The target is a carboxypeptidase regulatory-like domain-containing protein from Pirellulales, possibly represented here by a single domain.

Target sequence: MNLECCKTRSVSGPIRRHGVGLLGTALLSVSLVGCAEAKPERTPVFPAKGIITFKGEPISGALVALHPKAPIAGTPNPRANVEKDGAFKVSTYVTADGAPEGDYTVTVLWYKPIKNGPDIVSGPNVIPAKYANPNTSDLVVSIKPGENDLPAIAL

The binder is an antibody Fv, numbered sequentially along each chain.

Starting design: VH: QVQLRESGPGLVKPSQTLSLTCTVSGDFSITSSHYWNWIRQRPGRGLEWIGYIHSSGSTNYNPSLRSRIAISLETAKNQLSLRLSSVSAADTAIYYCARPFGYGGDDPLLRSFDFWGQGTLVTVSS VL: DIQMTQSPSSLSASVGDRVTITCRASHNIGDNLNWYQQKPGKAPKLLIYATLMLHSGVPSRFSGSGSRTDFTLTISSLQPEDFAAYYCQQSRSYPLTFGQGTRLEIK

Predicted structure:
Amino acid sequence: MNLECCKTRSVSGPIRRHGVGLLGTALLSVSLVGCAEAKPERTPVFPAKGIITFKGEPISGALVALHPKAPIAGTPNPRANVEKDGAFKVSTYVTADGAPEGDYTVTVLWYKPIKNGPDIVSGPNVIPAKYANPNTSDLVVSIKPGENDLPAIAL
Amino acid sequence: QVQLRESGPGLVKPSQTLSLTCTVSGDFSITSSHYWNWIRQRPGRGLEWIGYIHSSGSTNYNPSLRSRIAISLETAKNQLSLRLSSVSAADTAIYYCARPFGYGGDDPLLRSFDFWGQGTLVTVSS
Amino acid sequence: DIQMTQSPSSLSASVGDRVTITCRASHNIGDNLNWYQQKPGKAPKLLIYATLMLHSGVPSRFSGSGSRTDFTLTISSLQPEDFAAYYCQQSRSYPLTFGQGTRLEIK
């Protein structure tokens, strides 16, 4: 992917609200941004959620990352924080938007939170190292159009 | 619990060497596998990463300061130190020691800072 | 070096408002973008890492989004304790660099 430049449209509308948001006005704004633009379109994403445990326990605060087997240039890798009950919702561009269709190798990292006086700080990763590297992890998931309730991951 | 506490002379004259220490207290040794960082905050200029030392002794310095910095470990005192030579008024700042998320590493994920000392103000003035 | 530019440099808002702060990188940093909160007289506190991942203990009213060069921090319903300075920081390459900060003040 060579670069970024951008353009929108001048967009038409009855007032598109995108960028300008509900508050913005303006359009005025950037109509034309100047640029010569590559305009990378977002890859469509589909909701995805799952549950993960380690030695039978929920791993609150762990990082789950999805590494596509067929990468799409310019698309961030889908990822999630694990919630206190072990659940996670996958995010690619914004929280909980899901992941593109495709097959993924999954990595799991857990820099276990440690209470340190009034603060919470991270400890070292406590998940076996093979799950931290997409070249050694044997965890896999597939995302399809529609809602994706992923198989439970028990490490 | 682990605490980070910076200490040093608060006032340093131009052209001298600024020397700071960061004491790691608690049941924790600085020789554990960690990346210990110095970060400063200059008035009106925000935060600037100075550099790190790994517990093995390996260092990495901000190129803008590299010729004037030395970061070292004082393992017998459970301390790390920062020396910054040839100071000027531009080096007036609050200096922090910090430990990165996950104790640090090569992965960009491990280059955020979740554990900071209180900071110590150093003023460089005639 | 990768320059990080925040906007606005300051803003005033009321409790309950939705607030958005932006950060732009001079180079593509992927999702290697962190956000910190700093109150007067205190060290910065990590809020968000990897663009959108909440650090432990951070309230869910904080969220992040973006990729490549353009990133946002959003506070969905401002609370009294959220009036502070906010900094973005890229973690893609050394030297690590921070934005100049955004001061969020009570209206």

The site spans several target strands and loops. CDR-H3 meets target Y111 and V121 to P124, while CDR-L2 and nearby light-chain residues meet R79 to N81, S91 and V94. All structures and changes in binding are computed, not measured. Each design is compared with the template, the best design so far. Binder residues are marked heavy-chain or light-chain; unmarked residues belong to the target.

Due to heavy-chain G102A, the predicted interaction is undermined. This CDR-H3 glycine hydrogen-bonds to S122 through its backbone. Alanine rests against Y111 instead, and the backbone of heavy-chain F101 takes up a bond to S122. The added methyl group may restrict a loop that relies on glycine's flexibility.

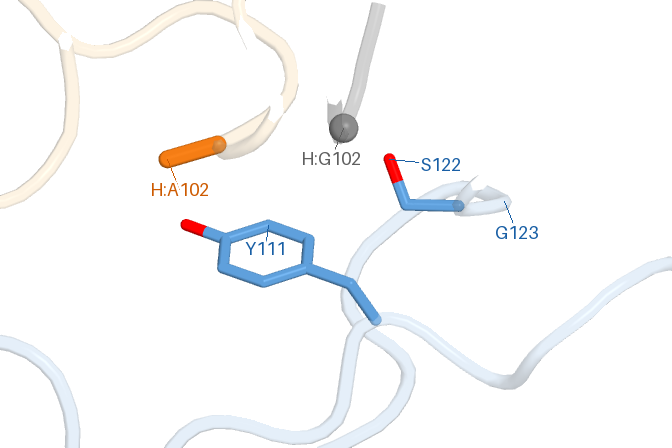
Heavy-chain G102A near target Y111, S122 and G123, with the old side chain gray, the new one orange and target residues blue. Only one of the repeated predictions is pictured each time, with dashes for its possible hydrogen bonds; some don't hold up in repeat predictions, and the text doesn't count them.

For heavy-chain F101M with heavy-chain S112V, predicted binding goes up, and this design becomes the template. Both lie in CDR-H3. The phenylalanine lies against Y111 and S122, whereas the methionine bonds to S122 through its backbone, and heavy-chain Y103 gains a hydrogen bond to the S122 backbone. Heavy-chain position 112 has no lasting target contact with either side chain. A flexible methionine may let the loop settle along the strand, although the mutations are not tested separately.

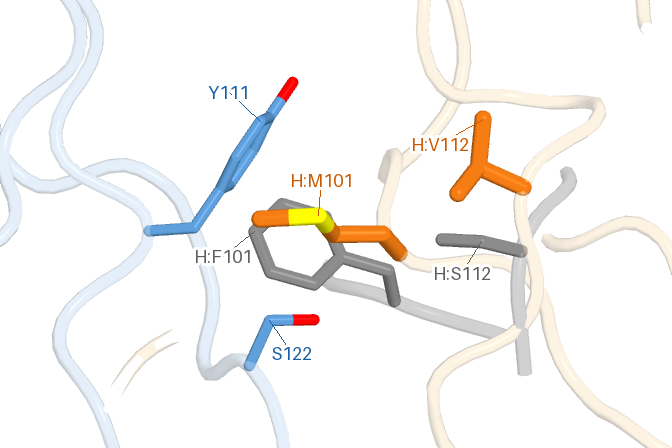
Heavy-chain F101M and S112V with target Y111 and S122.

Heavy-chain L109Y and D114P, both in CDR-H3, are evaluated together, and the prediction is strongly unfavorable. The tyrosine trades leucine's contact with Y111 for P76 and N77. The aspartate hydrogen-bonds to both the backbone and side chain of S122, while proline offers only a bond from its own backbone. The binder repositions, and the heavy-chain N-terminus leaves N116. Removing the carboxylate is a plausible cause, though the tyrosine may contribute.

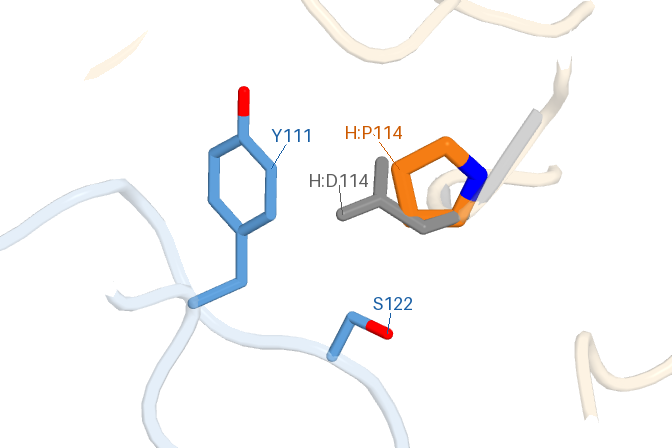
Heavy-chain D114P near target Y111 and S122, with the old binder laid onto the new pose.

As a result of light-chain L52K, much predicted affinity is lost. This CDR-L2 leucine nestles among R79, S91, Y93 and V94. The lysine variant cannot be placed reliably, so its contacts are unknown. A positive charge beside R79, in a spot occupied by a nonpolar group, is probably a poor match.

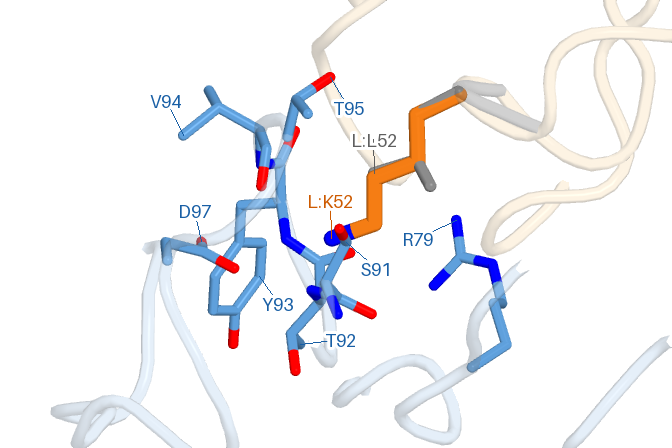
Light-chain L52K laid onto the earlier design's pose, near target R79 and S91 to V94.

Due to heavy-chain D107N and L110Q in CDR-H3, the modelled interaction is severely undermined. The aspartate touches and hydrogen-bonds to Y111, and the asparagine does neither. Heavy-chain position 110 has no stable target contact before or after. The binder moves, and heavy-chain Y103 loses its hold on S122. An amide is a weaker acceptor than a carboxylate, but the glutamine could also disturb the loop.

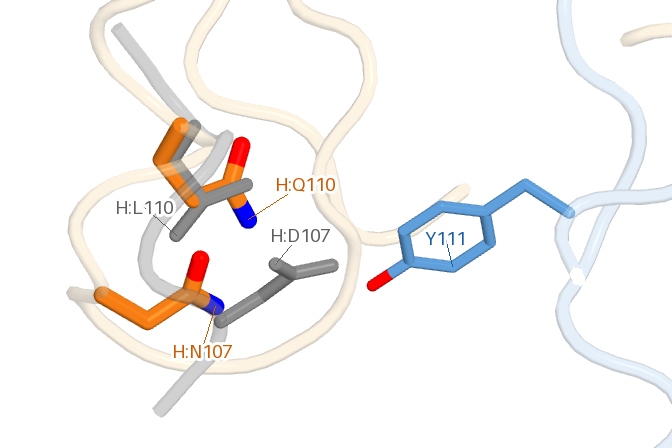
Heavy-chain D107N and L110Q with target Y111.

For heavy-chain G102Y with light-chain T51P, predicted binding goes down sharply. The glycine only grazes Y111, while the tyrosine presses against L109 and Y111. However, the bonds from heavy-chain Y103 to S122 and heavy-chain D107 to Y111 disappear, suggesting that the ring disrupts CDR-H3. Light-chain position 51 stays at the fringe of R79, though proline could strain CDR-L2.

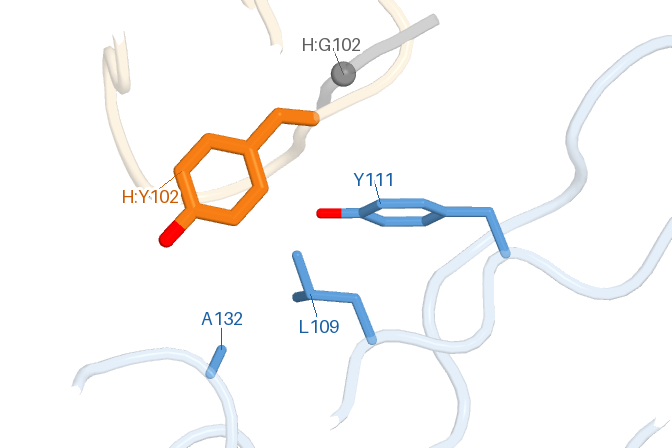
Heavy-chain G102Y with target L109, Y111 and A132.

Light-chain L52W is evaluated, and the predicted effect is strongly unfavorable. Leucine's fit among R79, S91, Y93 and V94 gives way to a model with no trustworthy binding arrangement. Tryptophan is nonpolar but much bulkier, so this position seems to depend on size as well as chemistry.

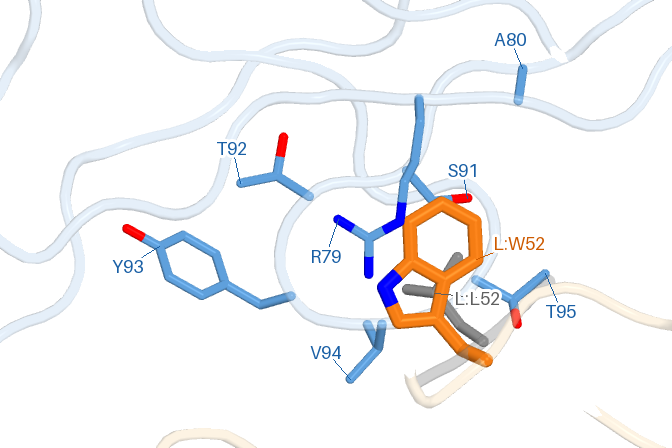
Light-chain L52W near target R79, A80 and S91 to T95.

As a result of heavy-chain G102S and light-chain L52I, predicted affinity falls greatly. Serine, like glycine, only brushes Y111, but heavy-chain D107 loses its bond to that residue and heavy-chain L109 its contact. Isoleucine keeps R79 and S91 while giving up Y93 and V94, and the backbone bond between light-chain G66 and Y93 breaks. Both regions are disturbed, so either mutation could be responsible.

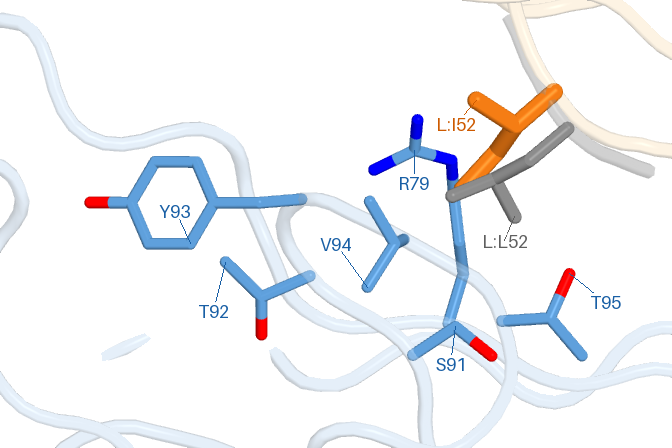
Light-chain L52I near target R79 and S91 to V94.

Due to heavy-chain D106S and D114N, the computed interaction is weakened. Neither side chain at heavy-chain position 106 engages the target consistently. At heavy-chain position 114, asparagine keeps the hydrogen bond to the S122 side chain but loses the one to its backbone. This suggests that an amide only partly replaces the carboxylate, although the serine's share is unknown.

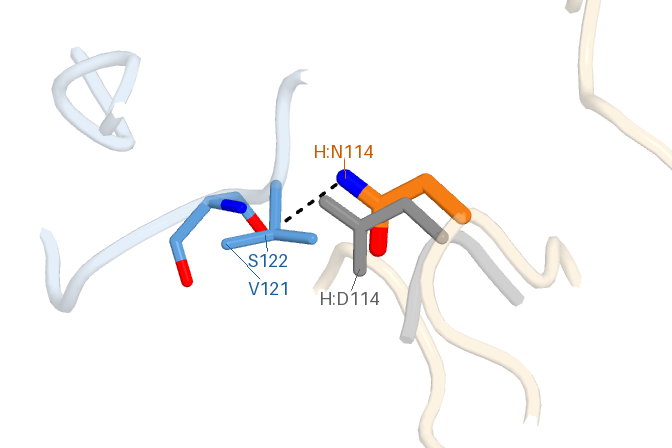
Heavy-chain D114N with target V121 and S122.

For heavy-chain F115Y with light-chain T51V, predicted binding goes down. At the end of CDR-H3, tyrosine preserves phenylalanine's contact with V121 and adds a hydrogen bond to N116, while heavy-chain F28 loses I114. Valine at light-chain position 51 is as marginal to R79 as threonine. These small changes do not clearly explain the decline.

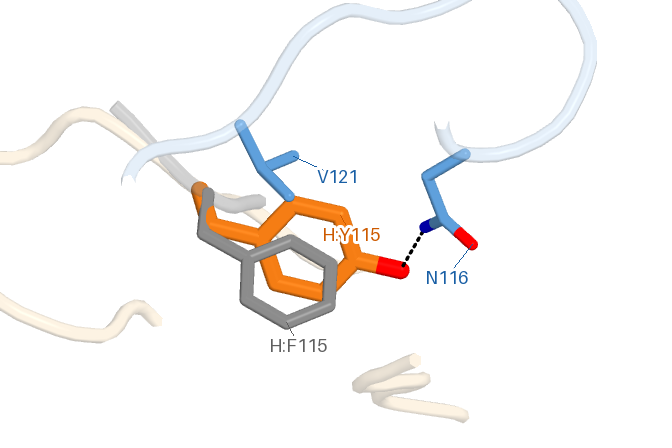
Heavy-chain F115Y with target N116 and V121.

Light-chain S56Y is evaluated, and the prediction is favorable, making this design the template. At the end of CDR-L2, serine touches P113 and I120. Tyrosine keeps both, extends to G61 and S122, and hydrogen-bonds to the Y111 backbone. Its ring probably covers nonpolar surface that serine leaves open, with the hydroxyl reaching a polar partner.

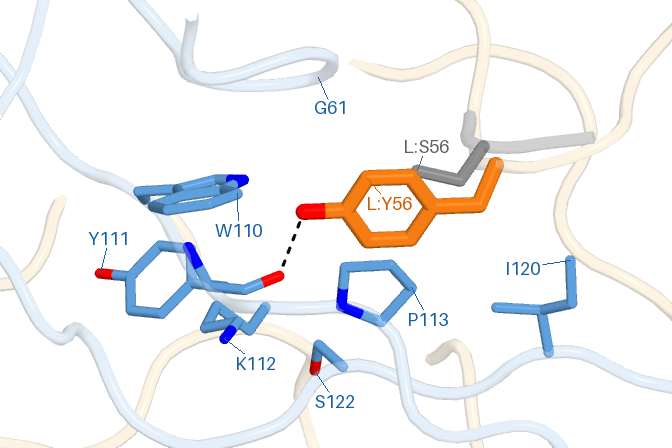
Light-chain S56Y with target G61, Y111, P113, I120 and S122.

As a result of heavy-chain D114G and light-chain Y56Q, predicted affinity is lost. Glutamine retains the bond to the Y111 backbone and contact with G61 and P113, but no longer reaches I120 or S122. Glycine gives up the aspartate's bonds to S122. The binder sits differently, with heavy-chain R99 and M101 switching from S122 to Y111. The carboxylate may hold CDR-H3 in register, but loss of the aromatic ring could also matter.

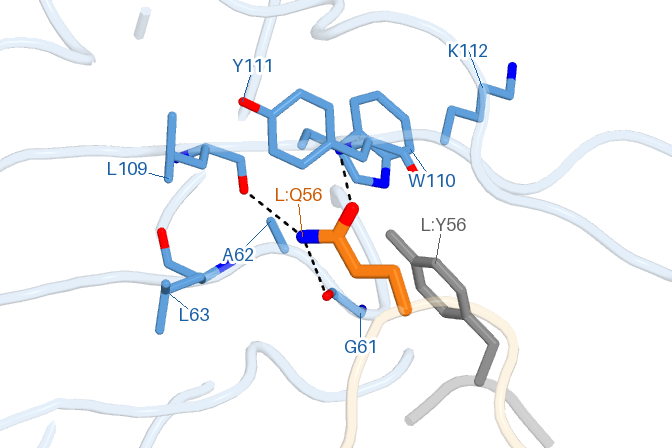
Light-chain Y56Q near target G61, L63 and Y111.

Due to heavy-chain D106N and light-chain L54H, the predicted interaction is reinforced, and this design becomes the template. The CDR-H3 asparagine comes just within reach of N133, where aspartate has no regular partner. In CDR-L2, histidine bonds to N81 through its backbone, whereas the template's leucine only skims it. Meanwhile, light-chain Y49 loses its bond to N81, and light-chain Y56 its contact with S122. The new bond does not use the histidine ring, so any benefit from that side chain may be indirect, and neither mutation can be credited alone.

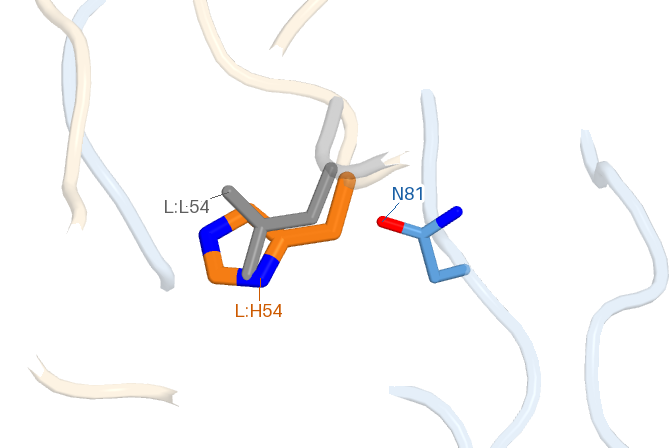
Light-chain L54H with target N81.

For light-chain Y49R with light-chain L52I, predicted binding drops steeply. The framework arginine keeps tyrosine's contact with L63 and adds a hydrogen bond to N81. Isoleucine this time retains all of leucine's partners and adds T92. Farther away, heavy-chain V2 loses I114 and K115, and heavy-chain P108 loses L109. The local contacts do not account for the drop; an extra positive charge near L63 or isoleucine's different branching may carry a cost.

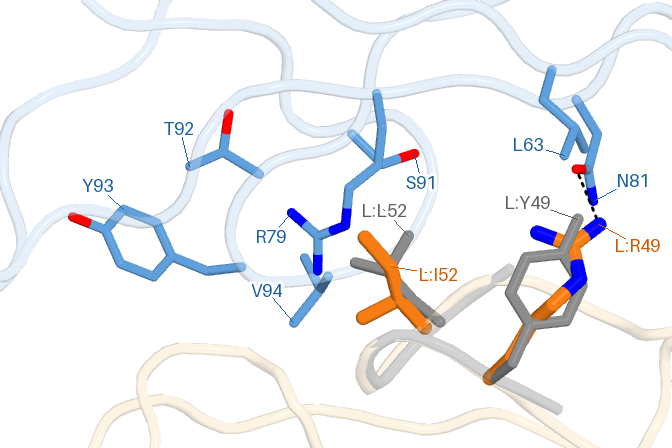
Light-chain Y49R and L52I with target L63, R79, N81 and S91 to V94.

Heavy-chain R99W is evaluated, and the predicted effect is highly unfavorable. At the base of CDR-H3, arginine hydrogen-bonds to the backbone and side chain of S122. Tryptophan makes no sustained contact, and heavy-chain V2 and P108 also lose contacts. A rigid indole apparently cannot replace the reach and hydrogen-bond donors of arginine.

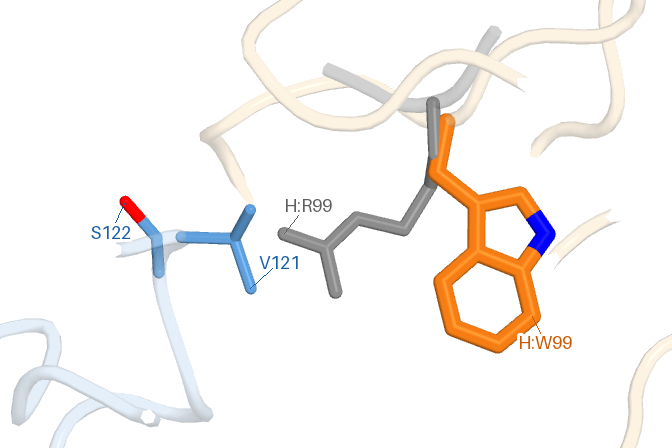
Heavy-chain R99W with target V121 and S122.

As a result of heavy-chain P100T, a large amount of predicted affinity is lost. This CDR-H3 proline has only a glancing contact with S122, and threonine has no persistent one. The backbone bond to S122 passes from heavy-chain M101 to G102, and heavy-chain V2 leaves I114 and K115 for N116. Proline therefore seems to matter by shaping the loop for its neighbors.

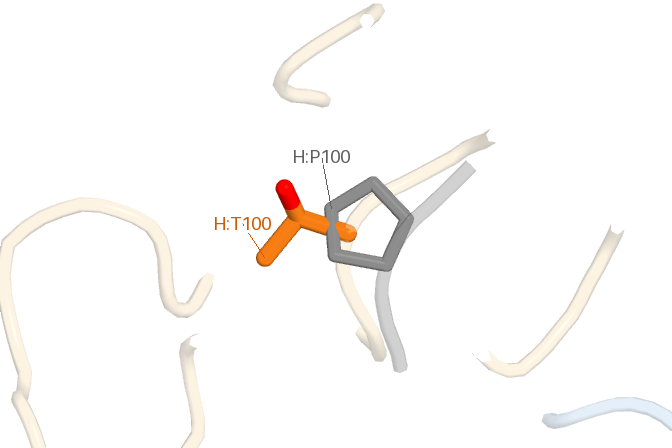
Heavy-chain P100T, with no target residue close enough to be drawn.

The best design carries heavy-chain F101M, D106N and S112V with light-chain L54H and S56Y. It is predicted to bind far better than the starting design, and its interface is modelled with confidence.

Final design: VH: QVQLRESGPGLVKPSQTLSLTCTVSGDFSITSSHYWNWIRQRPGRGLEWIGYIHSSGSTNYNPSLRSRIAISLETAKNQLSLRLSSVSAADTAIYYCARPMGYGGNDPLLRVFDFWGQGTLVTVSS VL: DIQMTQSPSSLSASVGDRVTITCRASHNIGDNLNWYQQKPGKAPKLLIYATLMHHYGVPSRFSGSGSRTDFTLTISSLQPEDFAAYYCQQSRSYPLTFGQGTRLEIK

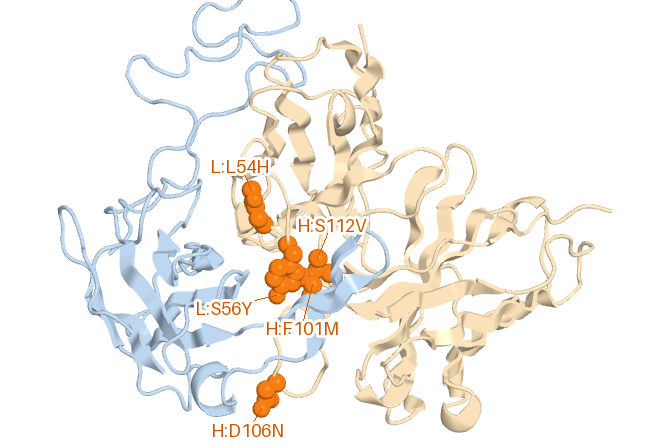
The final complex, with the target pale blue, the binder pale orange and side chains that differ from the start as orange spheres.

The predictions favor a binder that surrounds S122 with hydrogen bonds, supplied by arginine at heavy-chain 99, aspartate at heavy-chain 114, tyrosine at heavy-chain 103 and the backbone of heavy-chain M101. Proline at heavy-chain 100 and glycine at heavy-chain 102 appear to maintain the loop shape for this, while heavy-chain F115 covers V121.

On the light chain, they favor leucine at position 52, among R79, S91, Y93 and V94, and tyrosine at position 56, spanning G61, P113 and I120 and bonding to the Y111 backbone. Light-chain D31 forms a salt bridge with R79, light-chain M53 covers L63 and R79 to N81, and the backbone of light-chain H54 bonds to N81, although none of these is tested alone.

The predictions disfavor charge or bulk at light-chain 52, a side chain at heavy-chain 102, and replacement of heavy-chain R99 or P100. Designs carrying light-chain L52I or lacking heavy-chain D114 also fare worse, always alongside a second mutation. Added contacts are not enough in these models, particularly when the existing bonds to S122 are given up.